User: The target is a DUF4873 domain-containing protein from Mycobacteriaceae, and the binder is a 94-residue minibinder.

Target: MTAHDDGVYAGPASLVVDDQRHPVRIRLTGHLNAFDGHYHWQGTVHDAPAEVKAGRAVVLCIGDRDAPARLLEHTAAGDLMISGTGCPPFWP

Starting design: SREFREALRIAETSTDPRELERAAIVAGRLVAANERPSSRDFEAVQRVIAALARLYLVAGVPRRYVRRAIRLLYEEAGGPAFAPLLRFALRNVD

This is the structural model for those sequences.
């Protein structure tokens, strides 16, 4: 990660998929899009178990906050991409 | 929140720096959080900041007016919880 402070979170998290909680590690960034008026956040999920599939709607939990998210495709490195809109779960 | 909608309307349309400052203060006070701000408070602050940013980016309102209004919103809303959102917004307006 460079020296930019763009709302980055890196650390433990949980994905809730089909009412099952899966501990993962995650790296997230975010930005406010002035034109659509929404905060957008995205990143990569590490250590996700194989049953957690791309394309799924999930709930991402960090600490006592959660937020709806969508799992996207894998990166070239094999990590699972994730995105969401609105209040991020890493917001203090 | 008729007061919040009016503040947001001003933030979307005004070119008067004093109106923008007053609207930012009103919006900030209305979203001032209890012990821990809610996701609704985050959404409210992001809406006002986005509107102010569009005044600069689209409507051509001078940067200094928009930056001042955003800073006042931060101060009135209770500050620290919104710092990452404010810093991102100021970076894009500054």
């Amino acid at each position: 990660m460079t020296a930019h402070d763009d709302g980055v979170y890196a650390g433990p998290a949980s994905l809730v998929v089909d009412d099952q909680r899966h501990p993962v590690r995650i790296r997230l960034t975010g930005h406010l899009n002035a034109f659509d008026g929404h905060y957008h956040w995205q990143g990569t999920v590490h250590d996700a178990p194989a049953e957690v599939k791309a394309g799924r709607a999930v709930v991402l939990c960090i600490g006592d906050r959660d937020a709806p998210a969508r799992l996207l495709e894998h990166t070239a490195a094999g990590d699972l991409m994730i995105s969401g809109t609105g209040c991020p779960p890493f917001w203090p | 929140s008729r007061e919040f909608r009016e503040a947001l309307r001003i933030a979307e349309t005004s070119t008067d720096p004093r109106e923008l400052e007053r609207a930012a203060i009103v919006a900030g006070r209305l979203v001032a959080a209890n012990e821990r701000p809610s996701s609704r408070d985050f959404e409210a602050v992001q809406r006002v900041i986005a509107a102010l940013a569009r005044l600069y980016l689209v409507a051509g309102v001078p940067r200094r007016y928009v930056r001042r209004a955003i800073r006042l919103l931060y101060e009135e809303a209770g500050g620290p919880a919104f710092a990452p959102l404010l810093r991102f917004a100021l970076r894009n307006v500054d």

How does this design sit on the target?

Model: Every structure and binding outcome here is computed, not measured. On binder helix 3, F42 nestles among target Y39, C87, P88 and W91, while Q46 hydrogen-bonds to the backbone of target Y39. On helix 5, L85 and F88 meet target strand residue L32, and R91 forms a salt bridge with target D6.

User: What does R36N do?

Model: R36, in a binder loop, forms a salt bridge with target D64 but also lies near the like-charged R65. The swap is predicted to bind more weakly, so the start remains the current lead. No reliable pose emerges, leaving the lost charge pairing as only a possible cause.

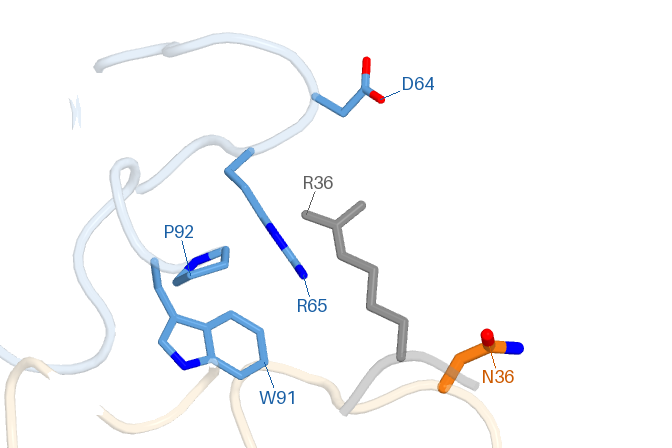
R36N near target D64 and R65, with the old side chain gray, the new one orange and target residues blue. These views use one predicted model apiece and draw its polar contacts as dashes; the text follows the consensus of the predictions, so the two can differ.

User: How about A33R, A50S and F88S together?

Model: A33, on helix 2, has no stable target contact. A50, on helix 3, touches target A34 and G37, and F88 lies against target H31 and L32. This design scores above the start and becomes the current lead. S50 hydrogen-bonds to the target backbone at G37, and binder S88 and N92 do so at L32, while I49 and R54 lose contacts. R33 stays unengaged. Small hydroxyl groups may suit the exposed strand backbone, but no single swap can take the credit.

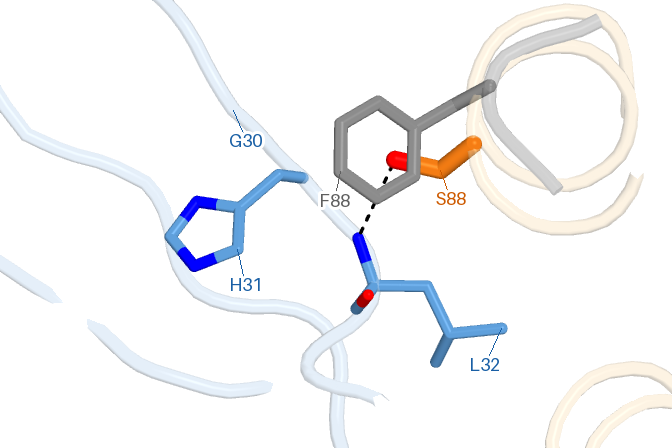
F88S beside target G30, H31 and L32.

User: And F42R?

Model: F42 fills a patch formed by target Y39, G86, C87, P88 and W91. Arginine brings a large predicted loss. The binder cannot be placed reliably, probably because a flexible, charged side chain replaces a ring on a largely nonpolar surface.

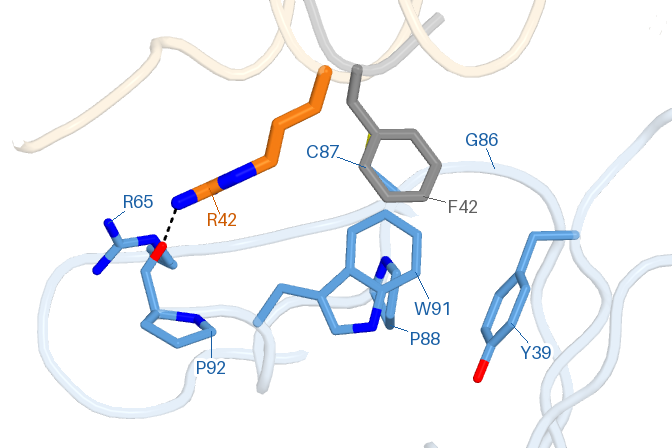
F42R among target Y39, C87, P88 and W91.

User: What happens with P37T?

Model: Binder loop residue P37 touches target W91 and makes a backbone hydrogen bond to R65. The design scores about level with the current lead and is not kept. Threonine retains the W91 contact without the hydrogen bond, suggesting that bond contributes little.

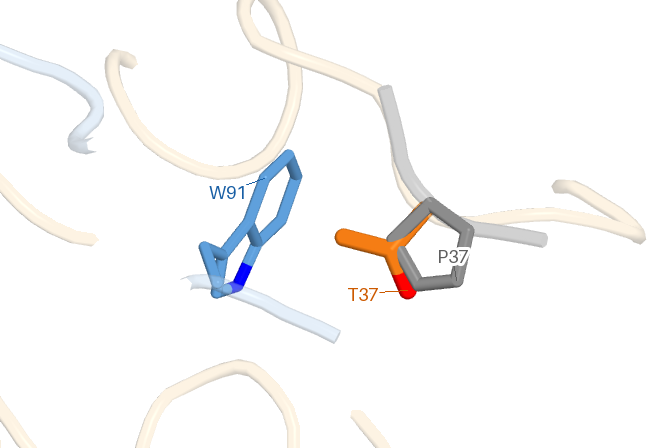
P37T next to target W91.

User: What about P37I, S50N and L57I?

Model: P37 meets target R65 and W91, S50 bonds to target G37, and L57 on helix 3 grazes target A34. Predicted binding hardly changes, so the current lead stays. I37 keeps the backbone bond but leaves W91, N50 preserves serine's contacts, and I57 has no lasting partner. Binder Q46 gains contact with target L32. These small changes may offset one another.

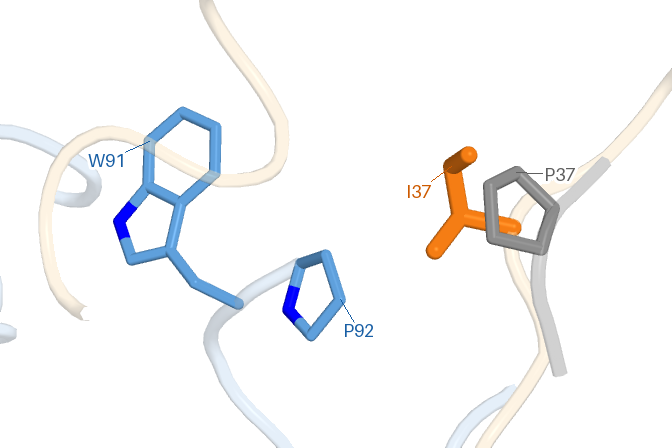
P37I near target W91 and P92.

User: How does F42D fare?

Model: This removes the ring lying between target Y39, P88 and W91. The design scores far below the current lead. It has no dependable pose, and aspartate is probably both too short to fill the patch and costly to shield from water.

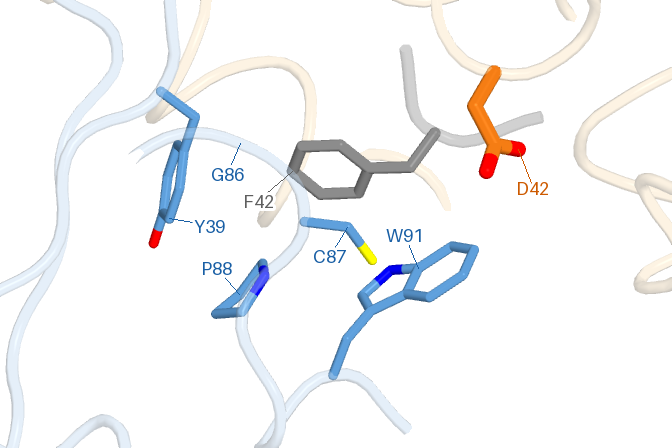
F42D laid onto the earlier design's pose, by target Y39, C87, P88 and W91.

User: Suppose the swaps are R36L, S50A and A81N?

Model: R36 pairs with target D64, S50 bonds to target G37, and A81 on helix 5 makes a backbone hydrogen bond to target W91. The prediction is roughly a tie, and none is carried forward. L36 disengages and N81 only brushes target W91 and P92. However, A50 rests on target L32 and G37, and binder I49 and R54 regain their contacts. Neither the salt bridge nor the serine's bond appears essential in this combination.

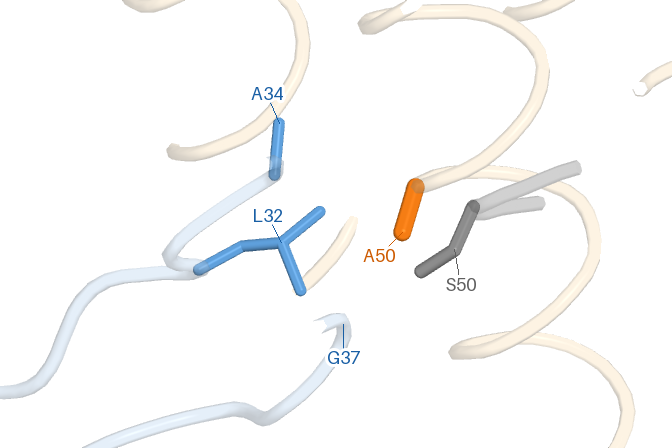
S50A beside target L32, A34 and G37.

User: What does A81M do?

Model: A81 engages target W91 through a backbone hydrogen bond alone. With methionine, the design is predicted to bind more tightly and becomes the current lead. M81 lies against target C87 and W91, and binder R87 gains a salt bridge with target D6. The longer nonpolar side chain likely covers surface that alanine cannot reach.

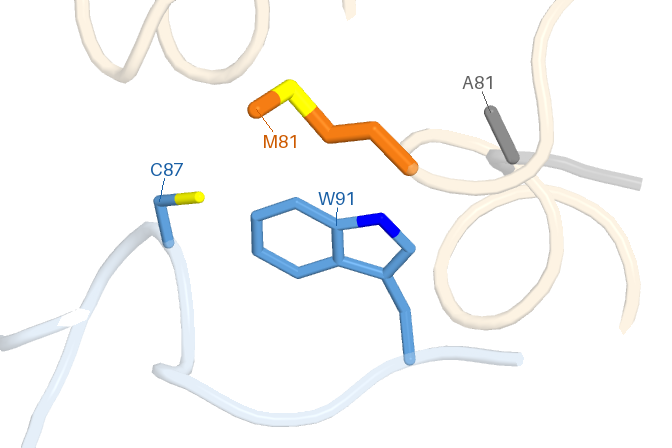
A81M by target C87 and W91.

User: And M81N?

Model: M81 spans target C87 and W91. Asparagine gives a predicted loss, so methionine stays. N81 makes the backbone bond to W91 and touches target P92, but its polar amide seems a poor substitute for nonpolar packing on the tryptophan.

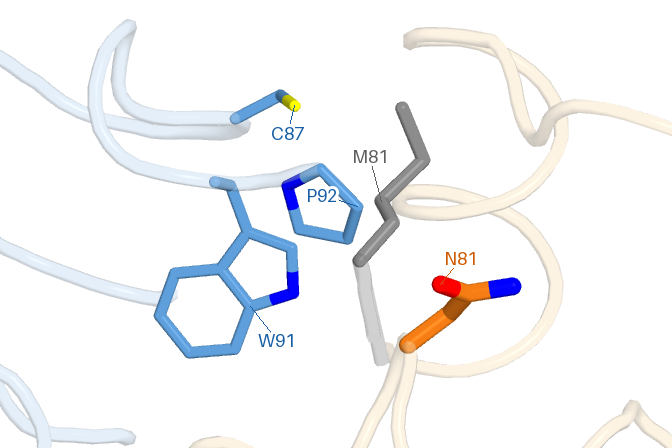
M81N near target C87, W91 and P92.

User: What comes of L57V, L85H and R87K?

Model: L57 skims target A34, L85 sits against target L32 and Y39, and R87 pairs with target D6. The design is predicted to bind much more weakly. No trustworthy pose results. A polar histidine in leucine's hydrophobic site is a plausible cause, though the swaps cannot be separated.

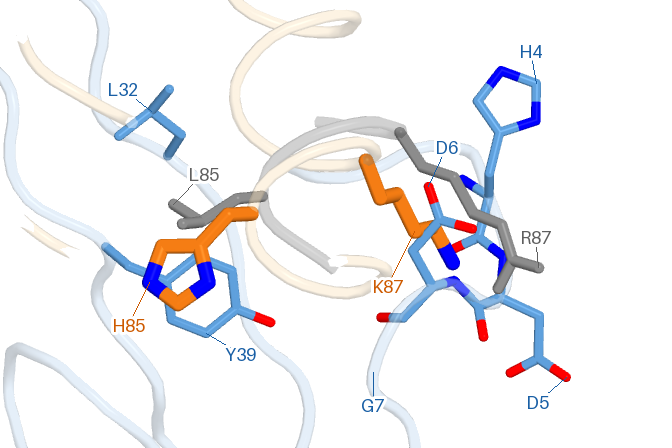
R87K and L85H laid onto the earlier design's pose, near target D6, L32 and Y39.

User: What about L85T alone?

Model: L85 contacts both L32 and Y39 on the target's strands. Threonine scores far below the current lead. The pose becomes uncertain, presumably because a shorter, partly polar side chain fills that space poorly. Threonine also favors helices less than leucine does.

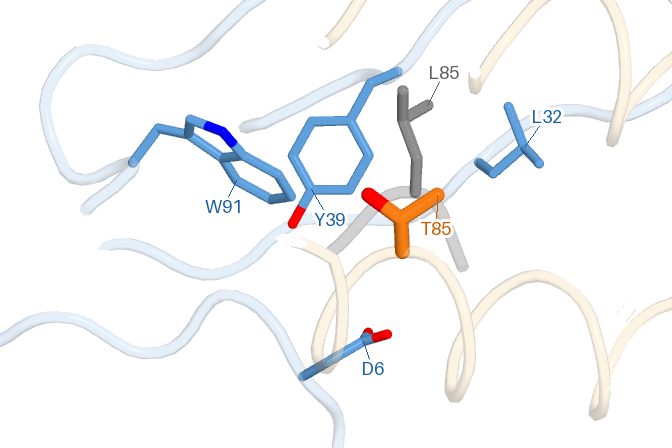
L85T beside target L32 and Y39.

User: How does S39W do?

Model: S39, on binder helix 3, touches target loop residue C87. The predicted loss is large. There is no reliable pose to explain it, but tryptophan may be too bulky where the chains approach so closely.

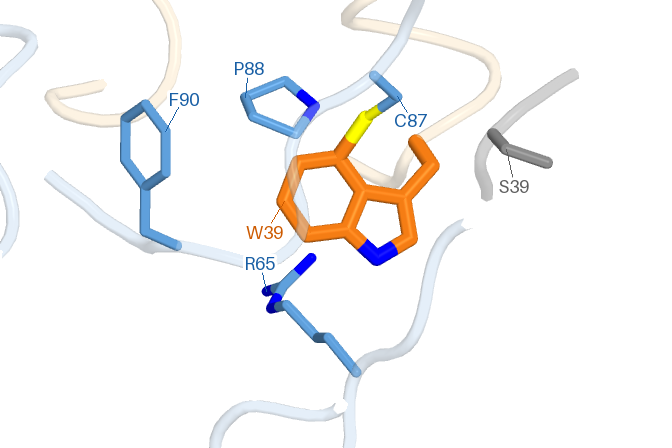
S39W near target R65, C87, P88 and F90.

User: And L85D?

Model: Again the leucine against target L32 and Y39 is replaced. This design is predicted to bind far more weakly. It finds no settled placement, consistent with the cost of burying a charge against hydrophobic side chains.

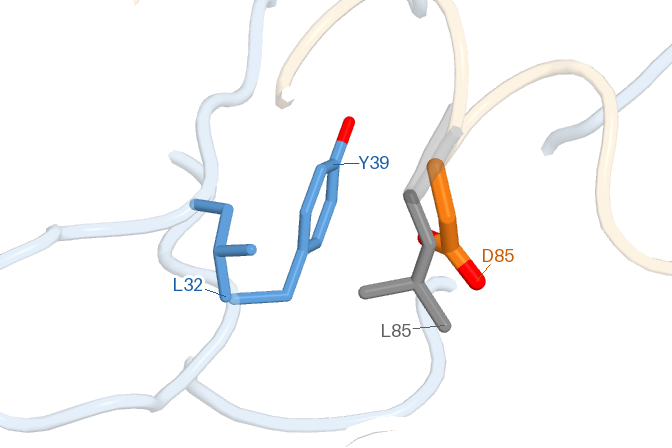
L85D laid onto the earlier design's pose, by target L32 and Y39.

User: What does M81P change?

Model: M81 covers target C87 and W91. Proline scores about the same, and the current lead keeps methionine. P81 both touches W91 and makes a backbone bond to it. Binder R54 and L57 pick up target A34 and F35, respectively, while R87 loses its salt bridge. Nonpolar contact with the tryptophan may matter more than the exact side chain.

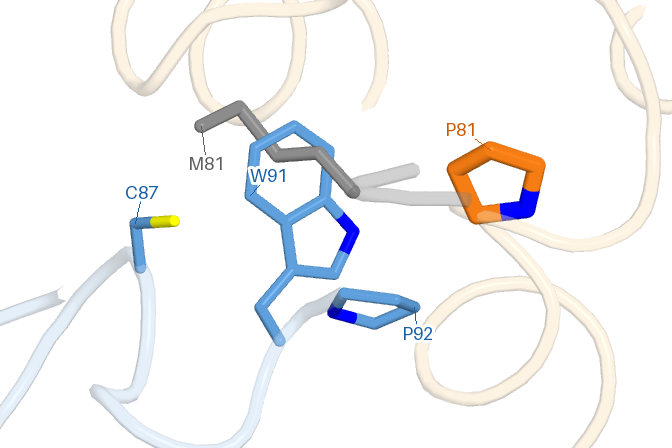
M81P beside target C87, W91 and P92.

User: How about S50N, L85Y and R91G?

Model: S50 bonds to target G37, L85 meets target L32 and Y39, and R91 pairs with target D6. Together the swaps bring a steep predicted loss. The pose is unresolved, so the cause is uncertain: tyrosine may crowd the leucine's site, while glycine removes a charge and could loosen the helix.

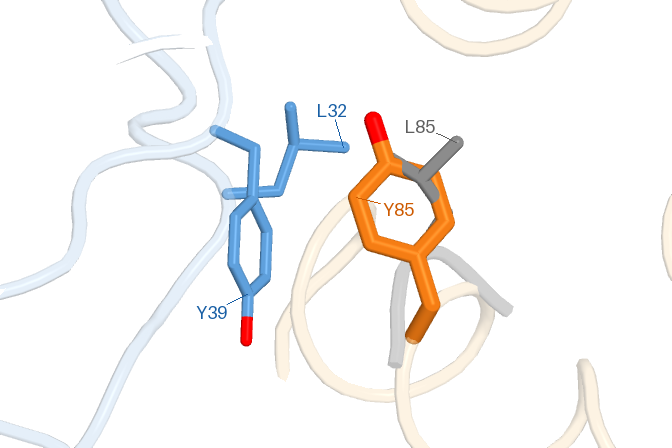
L85Y laid onto the earlier design's pose, next to target L32 and Y39.

User: What happens with S88L?

Model: S88 sits against target H31 and L32 and hydrogen-bonds to the L32 backbone. Leucine scores far below the current lead. No convincing pose appears. Leucine has no hydroxyl for that bond, and its bulk may hold helix 5 away from the strand.

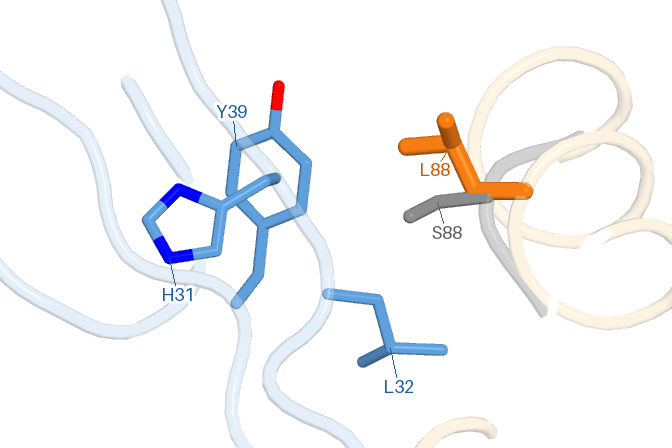
S88L near target H31, L32 and Y39.

User: And M81V, S88N and N92L together?

Model: M81 touches target C87 and W91. S88 and N92, on helix 5, both bond to the target's L32 backbone, and N92 also meets target A34. Predicted binding is much weaker. V81 still contacts W91, and N88 keeps the bond but loses serine's packing. L92 touches L32 without bonding. Binder S50 loses its bond too, although Q46, R54 and L57 gain contacts. A poorer fit along the strand may outweigh those gains, but no swap is isolated.

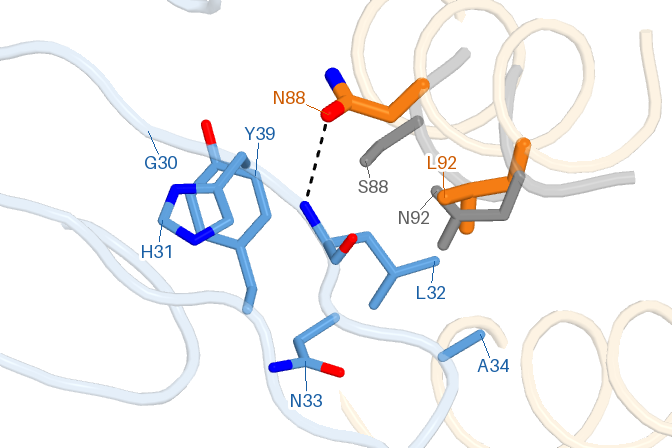
S88N and N92L along target H31, L32, N33 and A34.

User: What about L85P, R87L and R91E?

Model: L85 rests on target L32 and Y39, and both arginines form salt bridges with target D6. The result is a large predicted loss, with no credible pose. Proline could distort helix 5, while the other swaps remove positive charge near D6 and add a repelling negative one. Any of these might contribute.

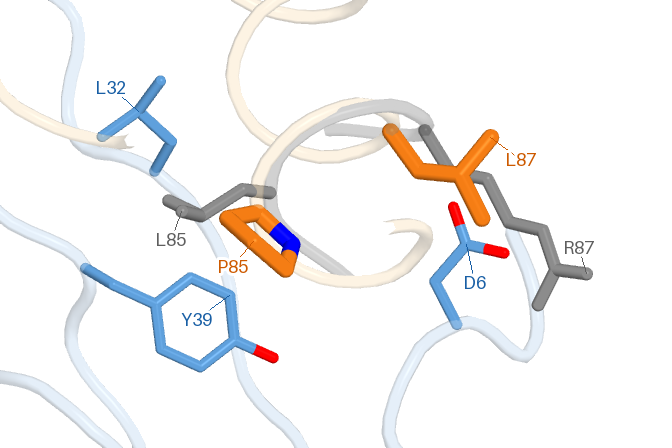
R87L and L85P laid onto the earlier design's pose, by target D6, L32 and Y39.

User: What does I49A do?

Model: I49, on helix 3, only grazes target L32. The design is predicted to bind much more tightly and becomes the current lead. A49 also makes little contact, but binder S50 trades its bond to target G37 for packing against L32, and R54 touches target A34 and bonds to its backbone. Less bulk may let the helix settle better, though the contacts alone do not explain so large a gain.

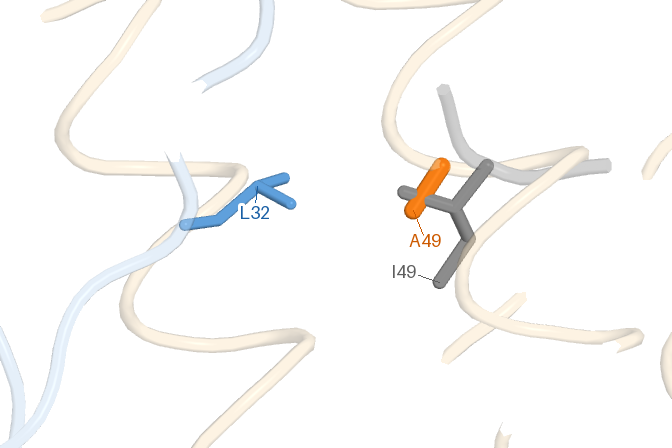
I49A beside target L32.

User: Which design ranks highest overall?

Model: The one carrying A33R, I49A, A50S, A81M and F88S. It scores far above the start, and its interface is modelled with confidence.

Its sequence: SREFREALRIAETSTDPRELERAAIVAGRLVARNERPSSRDFEAVQRVASALARLYLVAGVPRRYVRRAIRLLYEEAGGPMFAPLLRSALRNVD

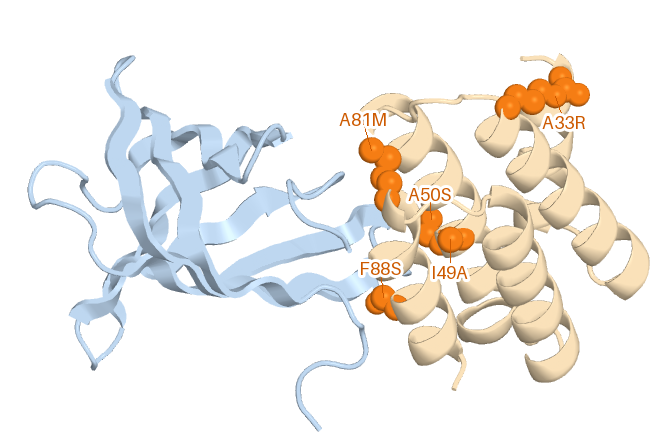
The whole final complex, with the target pale blue, the binder pale orange and side chains that differ from the start as orange spheres.

User: What does this target want from a binder?

Model: The predictions favor hydrophobic anchors on helices 3 and 5: phenylalanine at binder position 42 against target Y39, C87 and P88, and leucine at 85 against target L32 and Y39. Position 81 does best with a nonpolar side chain, such as methionine or proline, on target W91, which binder P80 and P84 also touch.

Around those anchors, they favor small binder residues: serine at 39, alanine at 49, and serine at 88, where it can bond to the target backbone. Position 50 appears more tolerant. In the top design, binder Q46, R54 and N92 also bond to the target backbone, L57 and V58 cover target F35, and R87 pairs with target D6, though no single swap establishes their separate value.

The predictions argue against charge at binder positions 42 and 85, a short polar residue at 85, and bulky replacements at 39 or 88.